# Mutational analysis of a nanobody against a HicB family protein

The target was a bacterial HicB family protein, a predicted nuclease of the RNase H fold.

Target sequence: MNSYLHYKDYIGSVVFSEDDEVFHGKVIGIKDLLSFEGDSVSALIEDFHDAIDEYLEYCNENGKKPEKPFKGSFNVRIQPDLHRAAALAASASGKTLNAFVEDAIRLNIINTEQQ

Starting nanobody, numbered sequentially along the chain: QLQLQESGPGLVKPSETLSLTCTVSGGDVSDSSYRWGWIRQPPGKGLEWIGHINAYGKASYEPSLENRVTISVDTSKNQFSLKLSSVTAADTAVYYCARYNRKGKLTHRGQGTLVTVSS

Predicted complex (target, then binder):
């Protein structure tokens, strides 16, 4: 079971690095490389907060809109045959392609969580 | 296997600008966890911090050098650089590029390069 850190709507994943003798973390779901680290739980959480606060300050000072994770839109590349088959199946079911894909993702997640 | 490699001229004339580049491999200059900077060791003396810059371009410099020093980052080449203007013989030193964590603790140092300021 993996634990995640949460701060100001950002999510951070954490791994232990034996070689560096620290915990390393990354903010997930955004393109920018927001990283943090600490040699204790307290130091790690503080660095996570600091990483996000520095990012938000940078964005504000430069008129940049902060990237938000998991907006529900993303790009995928799939095989042309699969693309066509999904589009046809969606149409036959009275669904948009988006709705068909969302349902398929939901089902796959349910199956993964039951394992 | 982070590696920091200094490059640049080993001889600089007085009043000119000392210019060095650090090439980073096994790491990423855009990583927000770190600051990238320079320290130097004049002959027979201890290490002197020059400054560092974070992934967002926010730099901090040693106050006595602030008027003459610029540190910058080139994310496309994974490099950062030092420019020190109006050099004198007092600027002769071994210059090291370095990586610091967000709290300013030195985490890694390059091998160093000697820069001599001489006519």
């Amino acid at each position: 079971m993996n634990s995640y850190l949460h701060y100001k709507d950002y999510i951070g994943s954490v791994v232990f690095s034996e070689d560096d003798e620290v915990f390393h973390g990354k903010v997930i779901g955004i393109k920018d490389l927001l990283s943090f680290e600490g040699d204790s739980v307290s130091a790690l959480i503080e660095d996570f907060h600091d990483a996000i606060d520095e990012y938000l300050e940078y964005c504000n000072e430069n008129g940049k809109k902060p990237e938000k994770p998991f907006k529900g839109s993303f790009n995928v590349r799939i095989q042309p045959d699969l693309h066509r088959a999904a589009a046809l199946a969606a149409s036959a079911s009275g669904k948009t392609l988006n709705a068909f894909v969302e349902d398929a993702i939901r089902l796959n997640i349910i199956n993964t969580e039951q394992q | 296997q982070l590696q920091l490699q200094e490059s640049g001229p080993g001889l600089v004339k007085p009043s000119e600008t000392l210019s060095l580049t650090c090439t980073v491999s096994g790491g990423d200059v855009s990583d927000s966890s770190y600051r990238w900077g320079w320290i130097r060791q004049p002959p027979g003396k201890g290490l002197e911090w020059i400054g560092h810059i974070n992934a967002y371009g926010k730099a901090s410099y040693e106050p006595s050098l602030e008027n003459r020093v610029t540190i910058s980052v080139d994310t496309s080449k994974n490099q950062f650089s030092l420019k020190l203007s109006s050099v004198t013989a007092a600027d002769t030193a071994v210059y090291y590029c370095a990586r610091y964590n967000r709290k300013g603790k030195l985490t890694h140092r390059g091998q160093g390069t000697l820069v001599t300021v001489s006519s």

All structures and outcomes described here were computed rather than measured.

## 1. Ser30→Asn/Arg102→His

The Ser30→Asn/Arg102→His variant was predicted to bind the target worse than the starting nanobody. Neither could be placed reliably on the target, so contacts could not explain the effect of these CDR1 and CDR3 mutations. The starting sequence remained the working design.

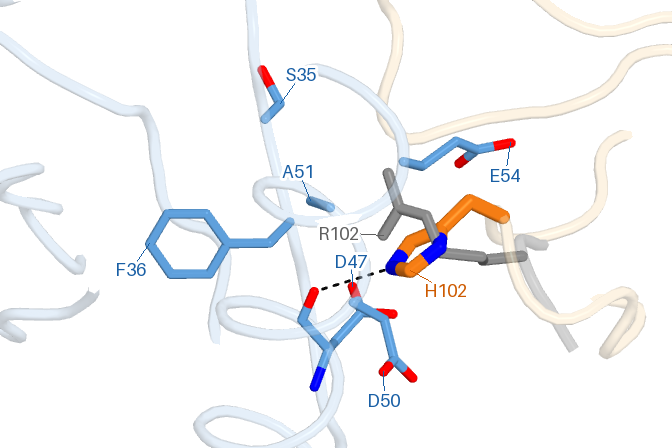
Arg102→His, with the old side chain in gray, the new one in orange and target residues, including Asp47 and Glu54, in blue. Each close-up shows one of several predicted models, with close polar atoms joined by dashes; the discussion ignores those that don't recur across predictions.

## 2. Ser33→Ala

The Ser33→Ala variant was compared with the working design, and its predicted binding was judged far better. A defined complex emerged, with Ala33 of CDR1 resting against Ser35 in a target strand. The mutation removed only a hydroxyl group, suggesting that a small nonpolar side chain fitted against this strand more readily than a polar one. Ala33 was carried forward.

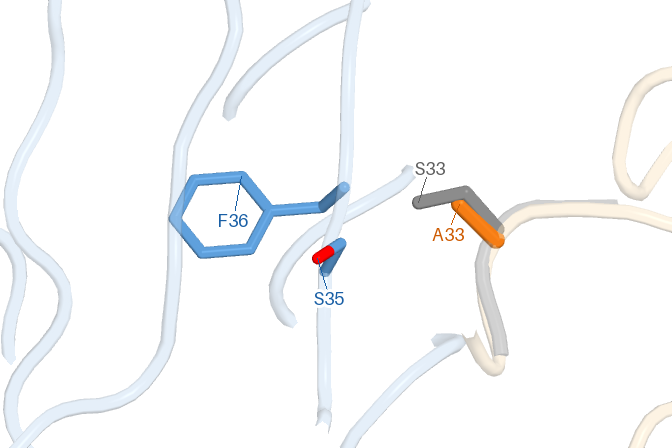
Ser33→Ala beside target Ser35 and Phe36.

## 3. Asp31→Gly/Tyr56→Trp/Arg102→Glu

In the predictions, Asp31→Gly/Tyr56→Trp/Arg102→Glu appeared to compromise binding severely. In the working design, Asp31 lay against target Leu33 and hydrogen-bonded to Ser35, while Tyr56 of CDR2 covered the target's helical residues Glu54, Tyr55 and Tyr58. The binder's Arg102 formed salt bridges with target Asp47 and Glu54 and a hydrogen bond to the Ser35 backbone. The candidate had no dependable binding mode. Glutamate was plausibly repelled by the acidic patch, although its effect was not isolated.

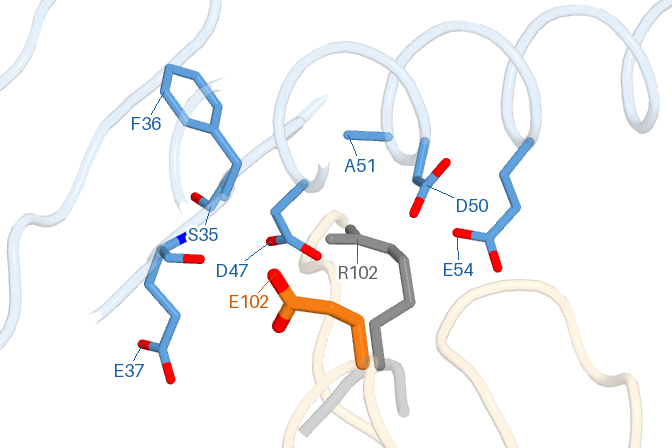
Arg102→Glu, overlaid on the earlier complex, near target Ser35, Asp47, Asp50 and Glu54.

## 4. Asp28→Ala/Asp31→Arg/Tyr56→Glu

The computed effect of Asp28→Ala/Asp31→Arg/Tyr56→Glu on binding was strongly negative. Both CDR1 aspartates had touched target Leu33, and the binder's Tyr56 had met the helical surface. With all three replaced, the nanobody's placement became uncertain. Exchanging an aromatic ring for a carboxylate near target Glu54 was one possible cause, but the mutations could not be separated.

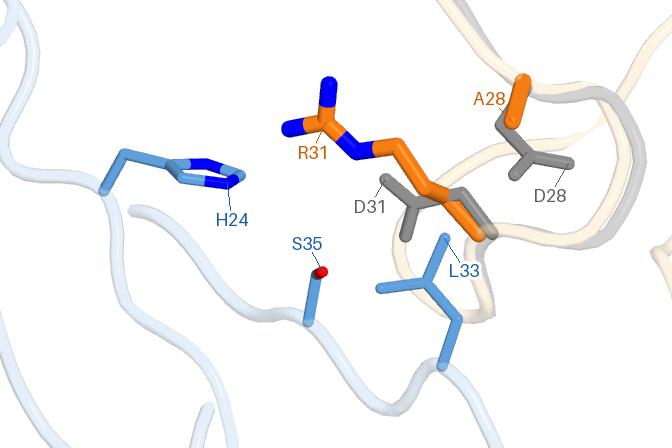
Asp31→Arg and Asp28→Ala, overlaid on the earlier complex, with target His24, Leu33 and Ser35.

## 5. Ser32→Tyr

The Ser32→Tyr variant was expected to bind about as well as the working design. In CDR1, Ser32 had formed a main-chain hydrogen bond with target Leu33 and also bonded to the backbone of target Ser35. Tyrosine kept the former, lost the latter and packed against target Asp32, Leu34 and Tyr55, while the binder's Asp31 acquired a bond to the Ser35 backbone. Gains and losses may have cancelled, and the mutation was not adopted.

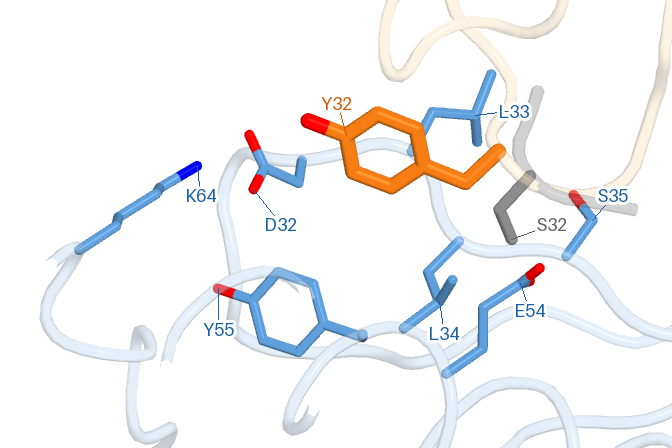
Ser32→Tyr among target Asp32, Leu33, Leu34, Ser35 and Tyr55.

## 6. Ser30→Arg/Tyr34→Glu

When Ser30→Arg/Tyr34→Glu was assessed against the working design, its modelled binding was judged worse. Binder position 30 only grazed target Leu33 with either side chain. Tyr34, also in CDR1, had packed against and hydrogen-bonded to target Glu37, whereas glutamate found no stable partner. An acid would be a poor match for Glu37, though a contribution from Arg30 could not be excluded.

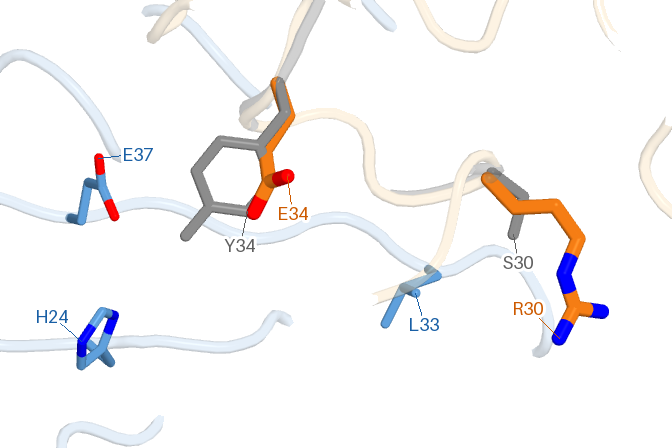
Tyr34→Glu and Ser30→Arg with target His24, Leu33 and Glu37.

## 7. Asp28→Ser

By computation, Asp28→Ser appeared to be neutral for binding. Packing against target Leu33 dwindled to a glancing contact, and the binder's Arg102 no longer lay against target Asp50. Neither contact therefore seemed essential. The working design kept Asp28.

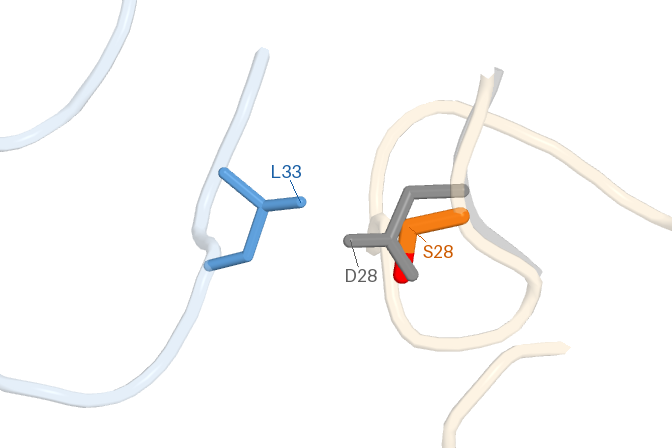
Asp28→Ser next to target Leu33.

## 8. Asp31→Arg/Arg102→Gln

Asp31→Arg/Arg102→Gln had a large negative effect on predicted binding. Asp31 had engaged target Leu33 and Ser35, and Arg102 had paired with target Asp47 and Glu54, but the candidate yielded no reliable complex. Neutral glutamine cannot form salt bridges, which offered a likely explanation without ruling out an effect at position 31.

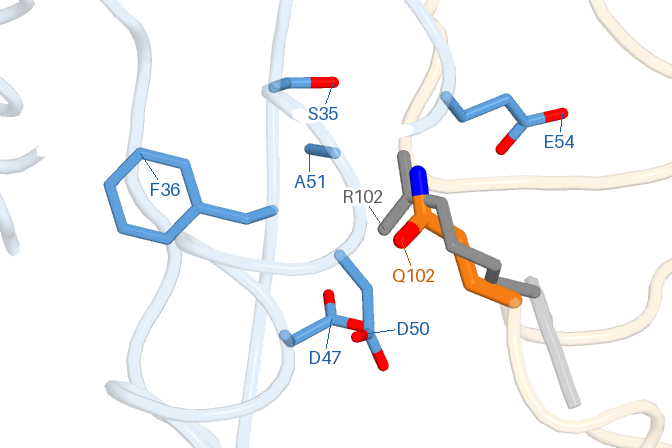
Arg102→Gln with target Ser35, Asp47, Asp50 and Glu54.

## 9. Tyr34→Leu

The Tyr34→Leu variant was modelled as binding the target worse. Leucine lost both the hydrogen bond and the packing with target Glu37 and made no lasting contact in their place. This single mutation suggested that the tyrosine's interaction was useful in the working design as it then stood.

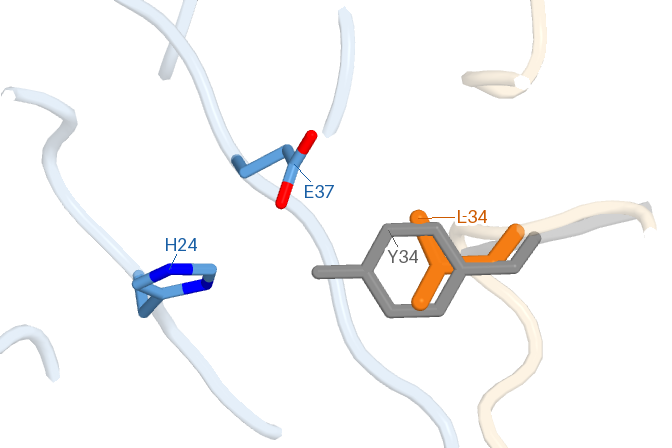
Tyr34→Leu near target His24 and Glu37.

## 10. Ser30→Thr/Ser32→Thr

Set against the working design, Ser30→Thr/Ser32→Thr was judged better in predicted binding. Thr30, like serine, only brushed target Leu33. Thr32 preserved the hydrogen bonds to the target backbone at Leu33 and Ser35, gained a further bond to that of Leu33, and packed against target Leu34. Threonine retains a hydroxyl while adding a methyl group, which may have suited this mixture of backbone and nonpolar surface. The contacts pointed to position 32, but neither mutation was tested alone. Both were carried forward.

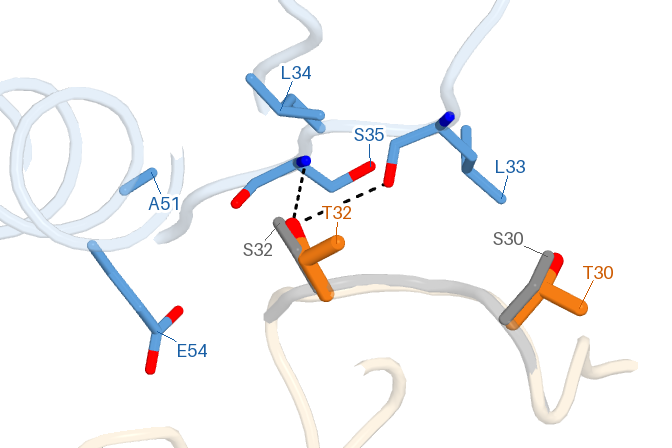
Ser32→Thr and Ser30→Thr alongside target Leu33, Leu34 and Ser35.

## 11. Asp28→Asn/Asp31→Pro/Thr32→Leu

In the modelling, Asp28→Asn/Asp31→Pro/Thr32→Leu appeared to weaken binding greatly. All three original residues had contacted the target segment from Leu33 to Ser35, and the candidate could not be positioned with confidence. Proline restricts the backbone and leucine lacks a hydroxyl, so either might have disturbed the pairing of CDR1 with this segment.

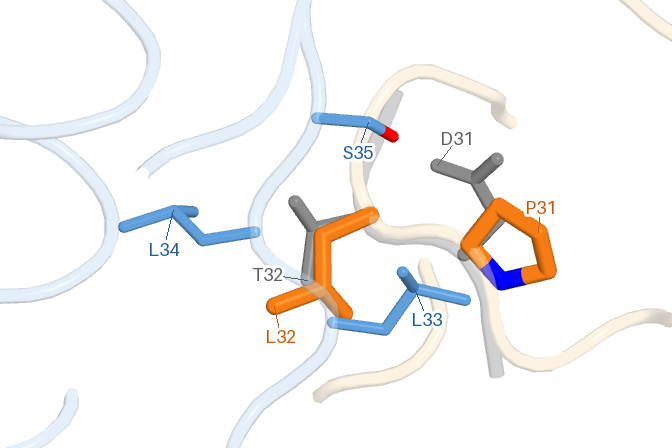
Thr32→Leu and Asp31→Pro with target Leu33, Leu34 and Ser35.

## 12. Tyr34→Trp/Arg102→Lys

The expected effect of Tyr34→Trp/Arg102→Lys on binding was sharply negative. Although aromatic character and positive charge were conserved, no trustworthy arrangement remained. Tryptophan may have been unable to reproduce the tyrosine's bond to target Glu37. Lysine, for its part, lacks the broad guanidinium group that probably let arginine reach target Ser35, Asp47 and Glu54 together. Either mutation could have been responsible.

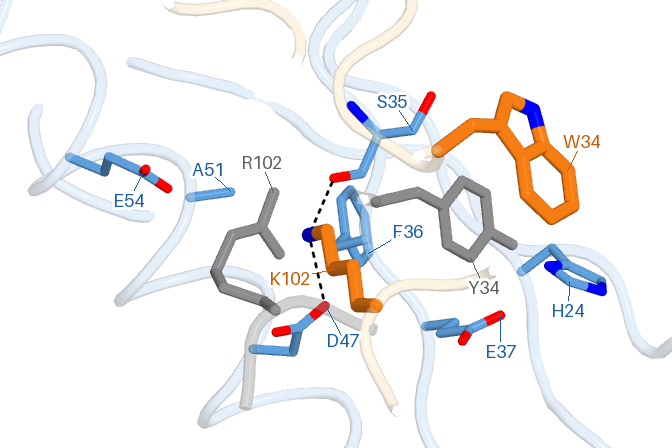
Arg102→Lys and Tyr34→Trp with target Ser35, Glu37, Asp47 and Glu54.

## 13. Arg102→Val

The Arg102→Val variant was predicted to bind far worse. Besides its salt bridges and backbone hydrogen bond, arginine had lain across target Asp50 and Ala51. With short, uncharged valine, the complex was no longer well defined. This result isolated position 102 and supported the inference that a long cationic side chain anchored CDR3 between the target's strand and its acidic helical face.

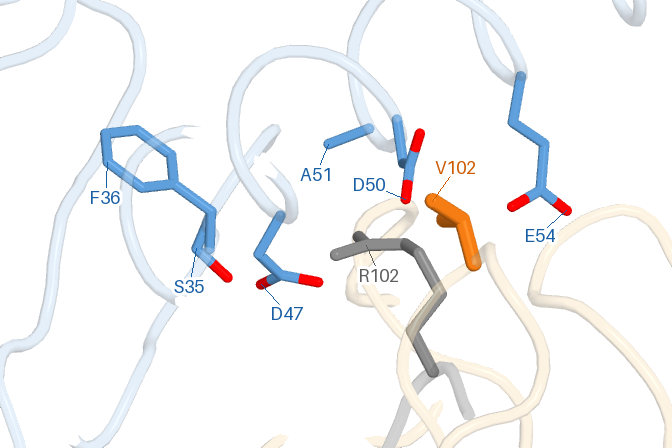
Arg102→Val with target Ser35, Asp47, Asp50, Ala51 and Glu54.

## 14. Asp31→Gln/Thr32→Glu

The Asp31→Gln/Thr32→Glu variant was weighed against the working design, and its computed binding was far worse. Gln31 still touched target Leu33 but lacked the hydrogen bond to Ser35. Glu32 packed against target Leu34 and Ala51, yet lost threonine's bonds to the target backbone and brought a negative charge close to target Glu54. These costs probably outweighed a new backbone hydrogen bond from the binder's Ala33 to target Ser35.

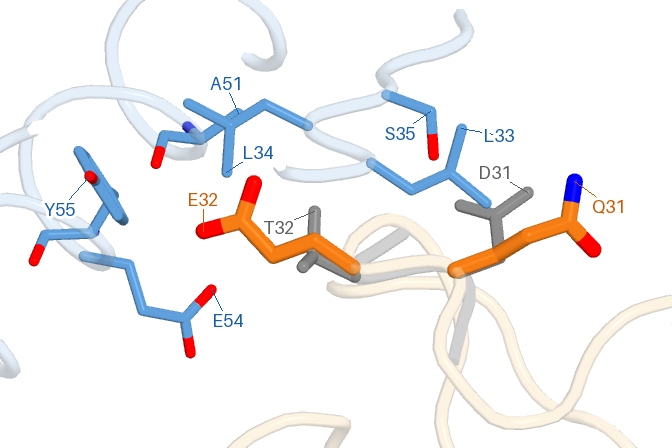
Thr32→Glu and Asp31→Gln among target Leu33, Leu34, Ala51 and Glu54.

## 15. Asp28→Arg/Tyr34→Arg

According to the predictions, Asp28→Arg/Tyr34→Arg appeared to compromise binding. Arg34 formed a salt bridge with target Glu37, and the binder's Ala33 gained packing against target Phe36. However, target Leu33 lost its packing with binder positions 28 and 31 and its hydrogen bonds with Thr32. The new charge pair apparently did not compensate for loosening this part of CDR1.

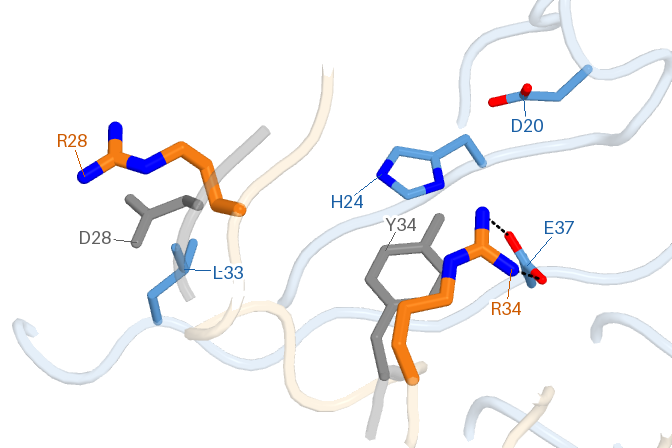
Tyr34→Arg and Asp28→Arg with target Asp20, His24, Leu33 and Glu37.

## 16. Asp31→Arg/Tyr34→Ala/Asn101→Thr

The modelled effect of Asp31→Arg/Tyr34→Ala/Asn101→Thr on binding was positive. Arg31 gave up aspartate's hydrogen bond but lay along target Lys26, Leu33 and Ser35, despite the lysine's like charge. Ala34 made no persistent contact, and position 101 in CDR3 still only skimmed target Glu37.

Nearby, the backbones of binder Thr32 and Ala33 gained hydrogen bonds to target Ser35, and Ala33 reached target Phe36. Target Leu33 lost its contact with Asp28 and a bond from Thr32, although their main-chain pairing survived. A closer fit of CDR1 along the strand may have offset the loss of tyrosine, which had been costly in candidate 9. No single mutation could be credited, and all three entered the working design.

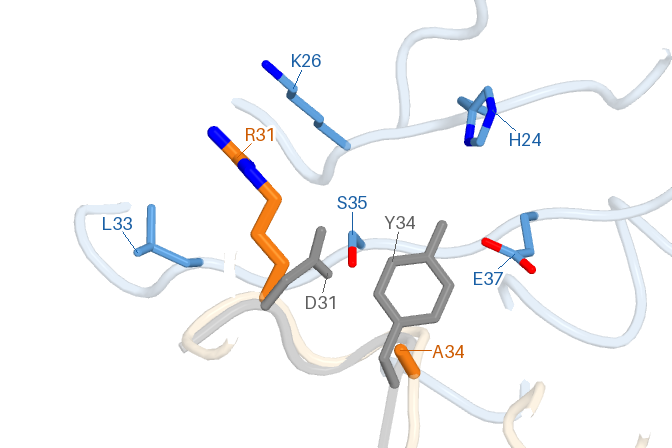
Asp31→Arg and Tyr34→Ala with target Lys26, Leu33, Ser35 and Glu37.

## 17. Tyr56→Gln/Arg99→Lys

The Tyr56→Gln/Arg99→Lys variant was expected to bind much worse. Lys99 in CDR3 preserved arginine's salt bridge with target Glu37, whereas Gln56 retained target Tyr58 but lost Glu54 and Tyr55. The binder's Arg31 also withdrew from target Lys26 and Ser35, while its Leu2 gained a backbone hydrogen bond to target Asp20. Loss of broad aromatic packing was a plausible cause, though it was not tested alone.

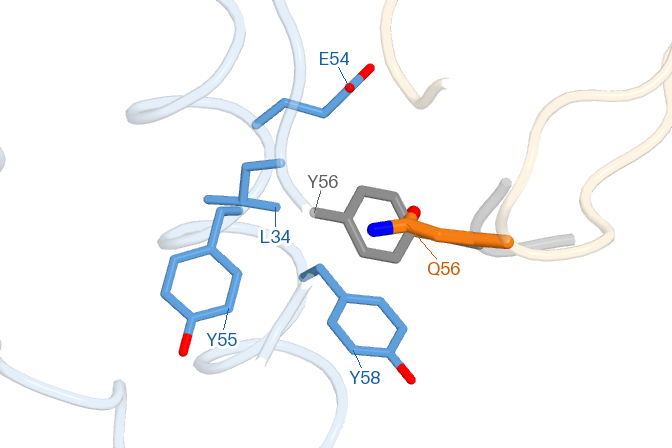
Tyr56→Gln with target Leu34, Glu54, Tyr55 and Tyr58.

## 18. Thr32→Met

Compared with the working design, Thr32→Met was judged far worse in predicted binding. Methionine packed against target Leu34 and Ser35 and kept its own backbone bond to Ser35, but the bonds to the target's main chain disappeared. The binder's Arg31 exchanged target Lys26 and Ser35 for a salt bridge with Glu37. Since tyrosine had earlier been tolerated here while preserving the main-chain bond with target Leu33, loss of that pairing seemed a better explanation than size alone.

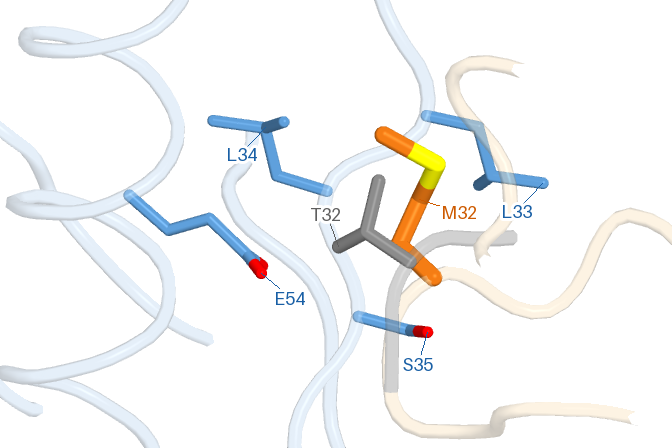
Thr32→Met beside target Leu33, Leu34, Ser35 and Glu54.

## 19. Ala33→Gln/Tyr56→Val

In the calculations, Ala33→Gln/Tyr56→Val appeared to impair binding severely. Ala33 had fitted against target Ser35, Phe36 and Glu37, and Tyr56 against the helical face, but the candidate had no convincing placement. Glutamine may have crowded the strand, and valine may have been too short to replace the ring. Their separate effects remained unknown.

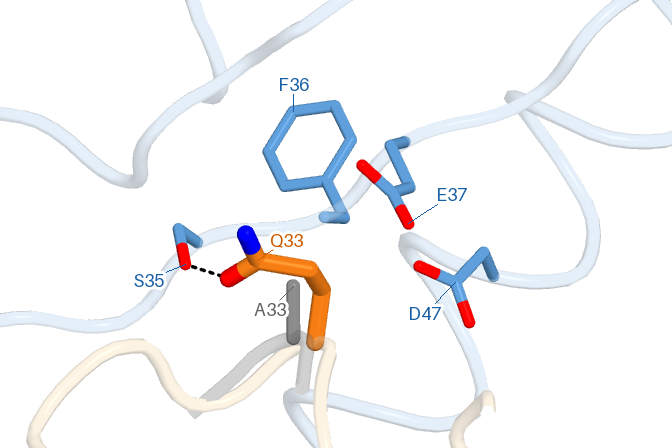
Ala33→Gln with target Ser35, Phe36, Glu37 and Asp47.

## The final design and the target's preferences

The best design was candidate 16, which carried Ser30→Thr/Asp31→Arg/Ser32→Thr/Ser33→Ala/Tyr34→Ala/Asn101→Thr. Its predicted binding was far better than that of the starting nanobody, although the interface was modelled with only moderate confidence.

Final sequence: QLQLQESGPGLVKPSETLSLTCTVSGGDVTRTAARWGWIRQPPGKGLEWIGHINAYGKASYEPSLENRVTISVDTSKNQFSLKLSSVTAADTAVYYCARYTRKGKLTHRGQGTLVTVSS

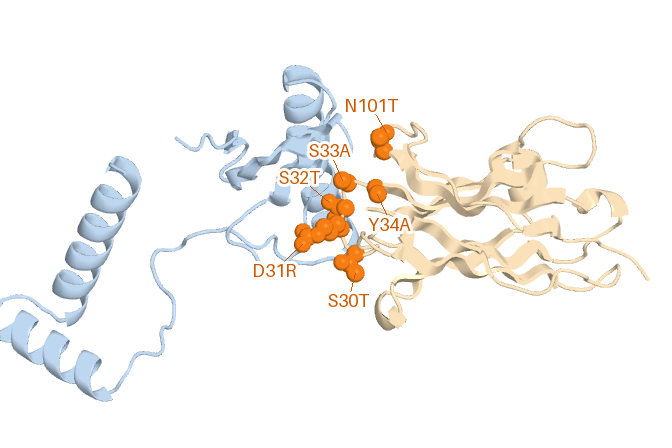
The final complex, with the target in pale blue, the binder in pale orange and side chains that differ from the start as orange spheres.

The predictions favored a CDR1 that lay closely along target Leu33 to Glu37, held by backbone hydrogen bonds. Small, nonpolar alanine at binder position 33 gave the only gain traceable to a single mutation. Threonine at position 32 combined hydrogen bonding with packing against target Leu34. Arg31 and Ala34 were favored together with Thr101, but that preference may have depended on context, since other candidates carrying Arg31 or lacking Tyr34 fared worse.

Beyond CDR1, the predictions favored tyrosine at binder position 56 against target Glu54, Tyr55 and Tyr58, although it was only ever replaced alongside other mutations. They also favored positive side chains facing the acidic surface, above all Arg102 between target Asp47 and Glu54. The binder's Arg99, Lys103 and Lys105 formed salt bridges with target Glu37, Glu46 and Asp39, respectively, though the lysines were never varied.

The predictions argued against replacing Arg102 and, less directly, against replacing Tyr56, enlarging Ala33 or placing acids near target Glu54. They also disfavored changes that broke the main-chain pairing between binder position 32 and target Leu33, even when a new salt bridge formed elsewhere.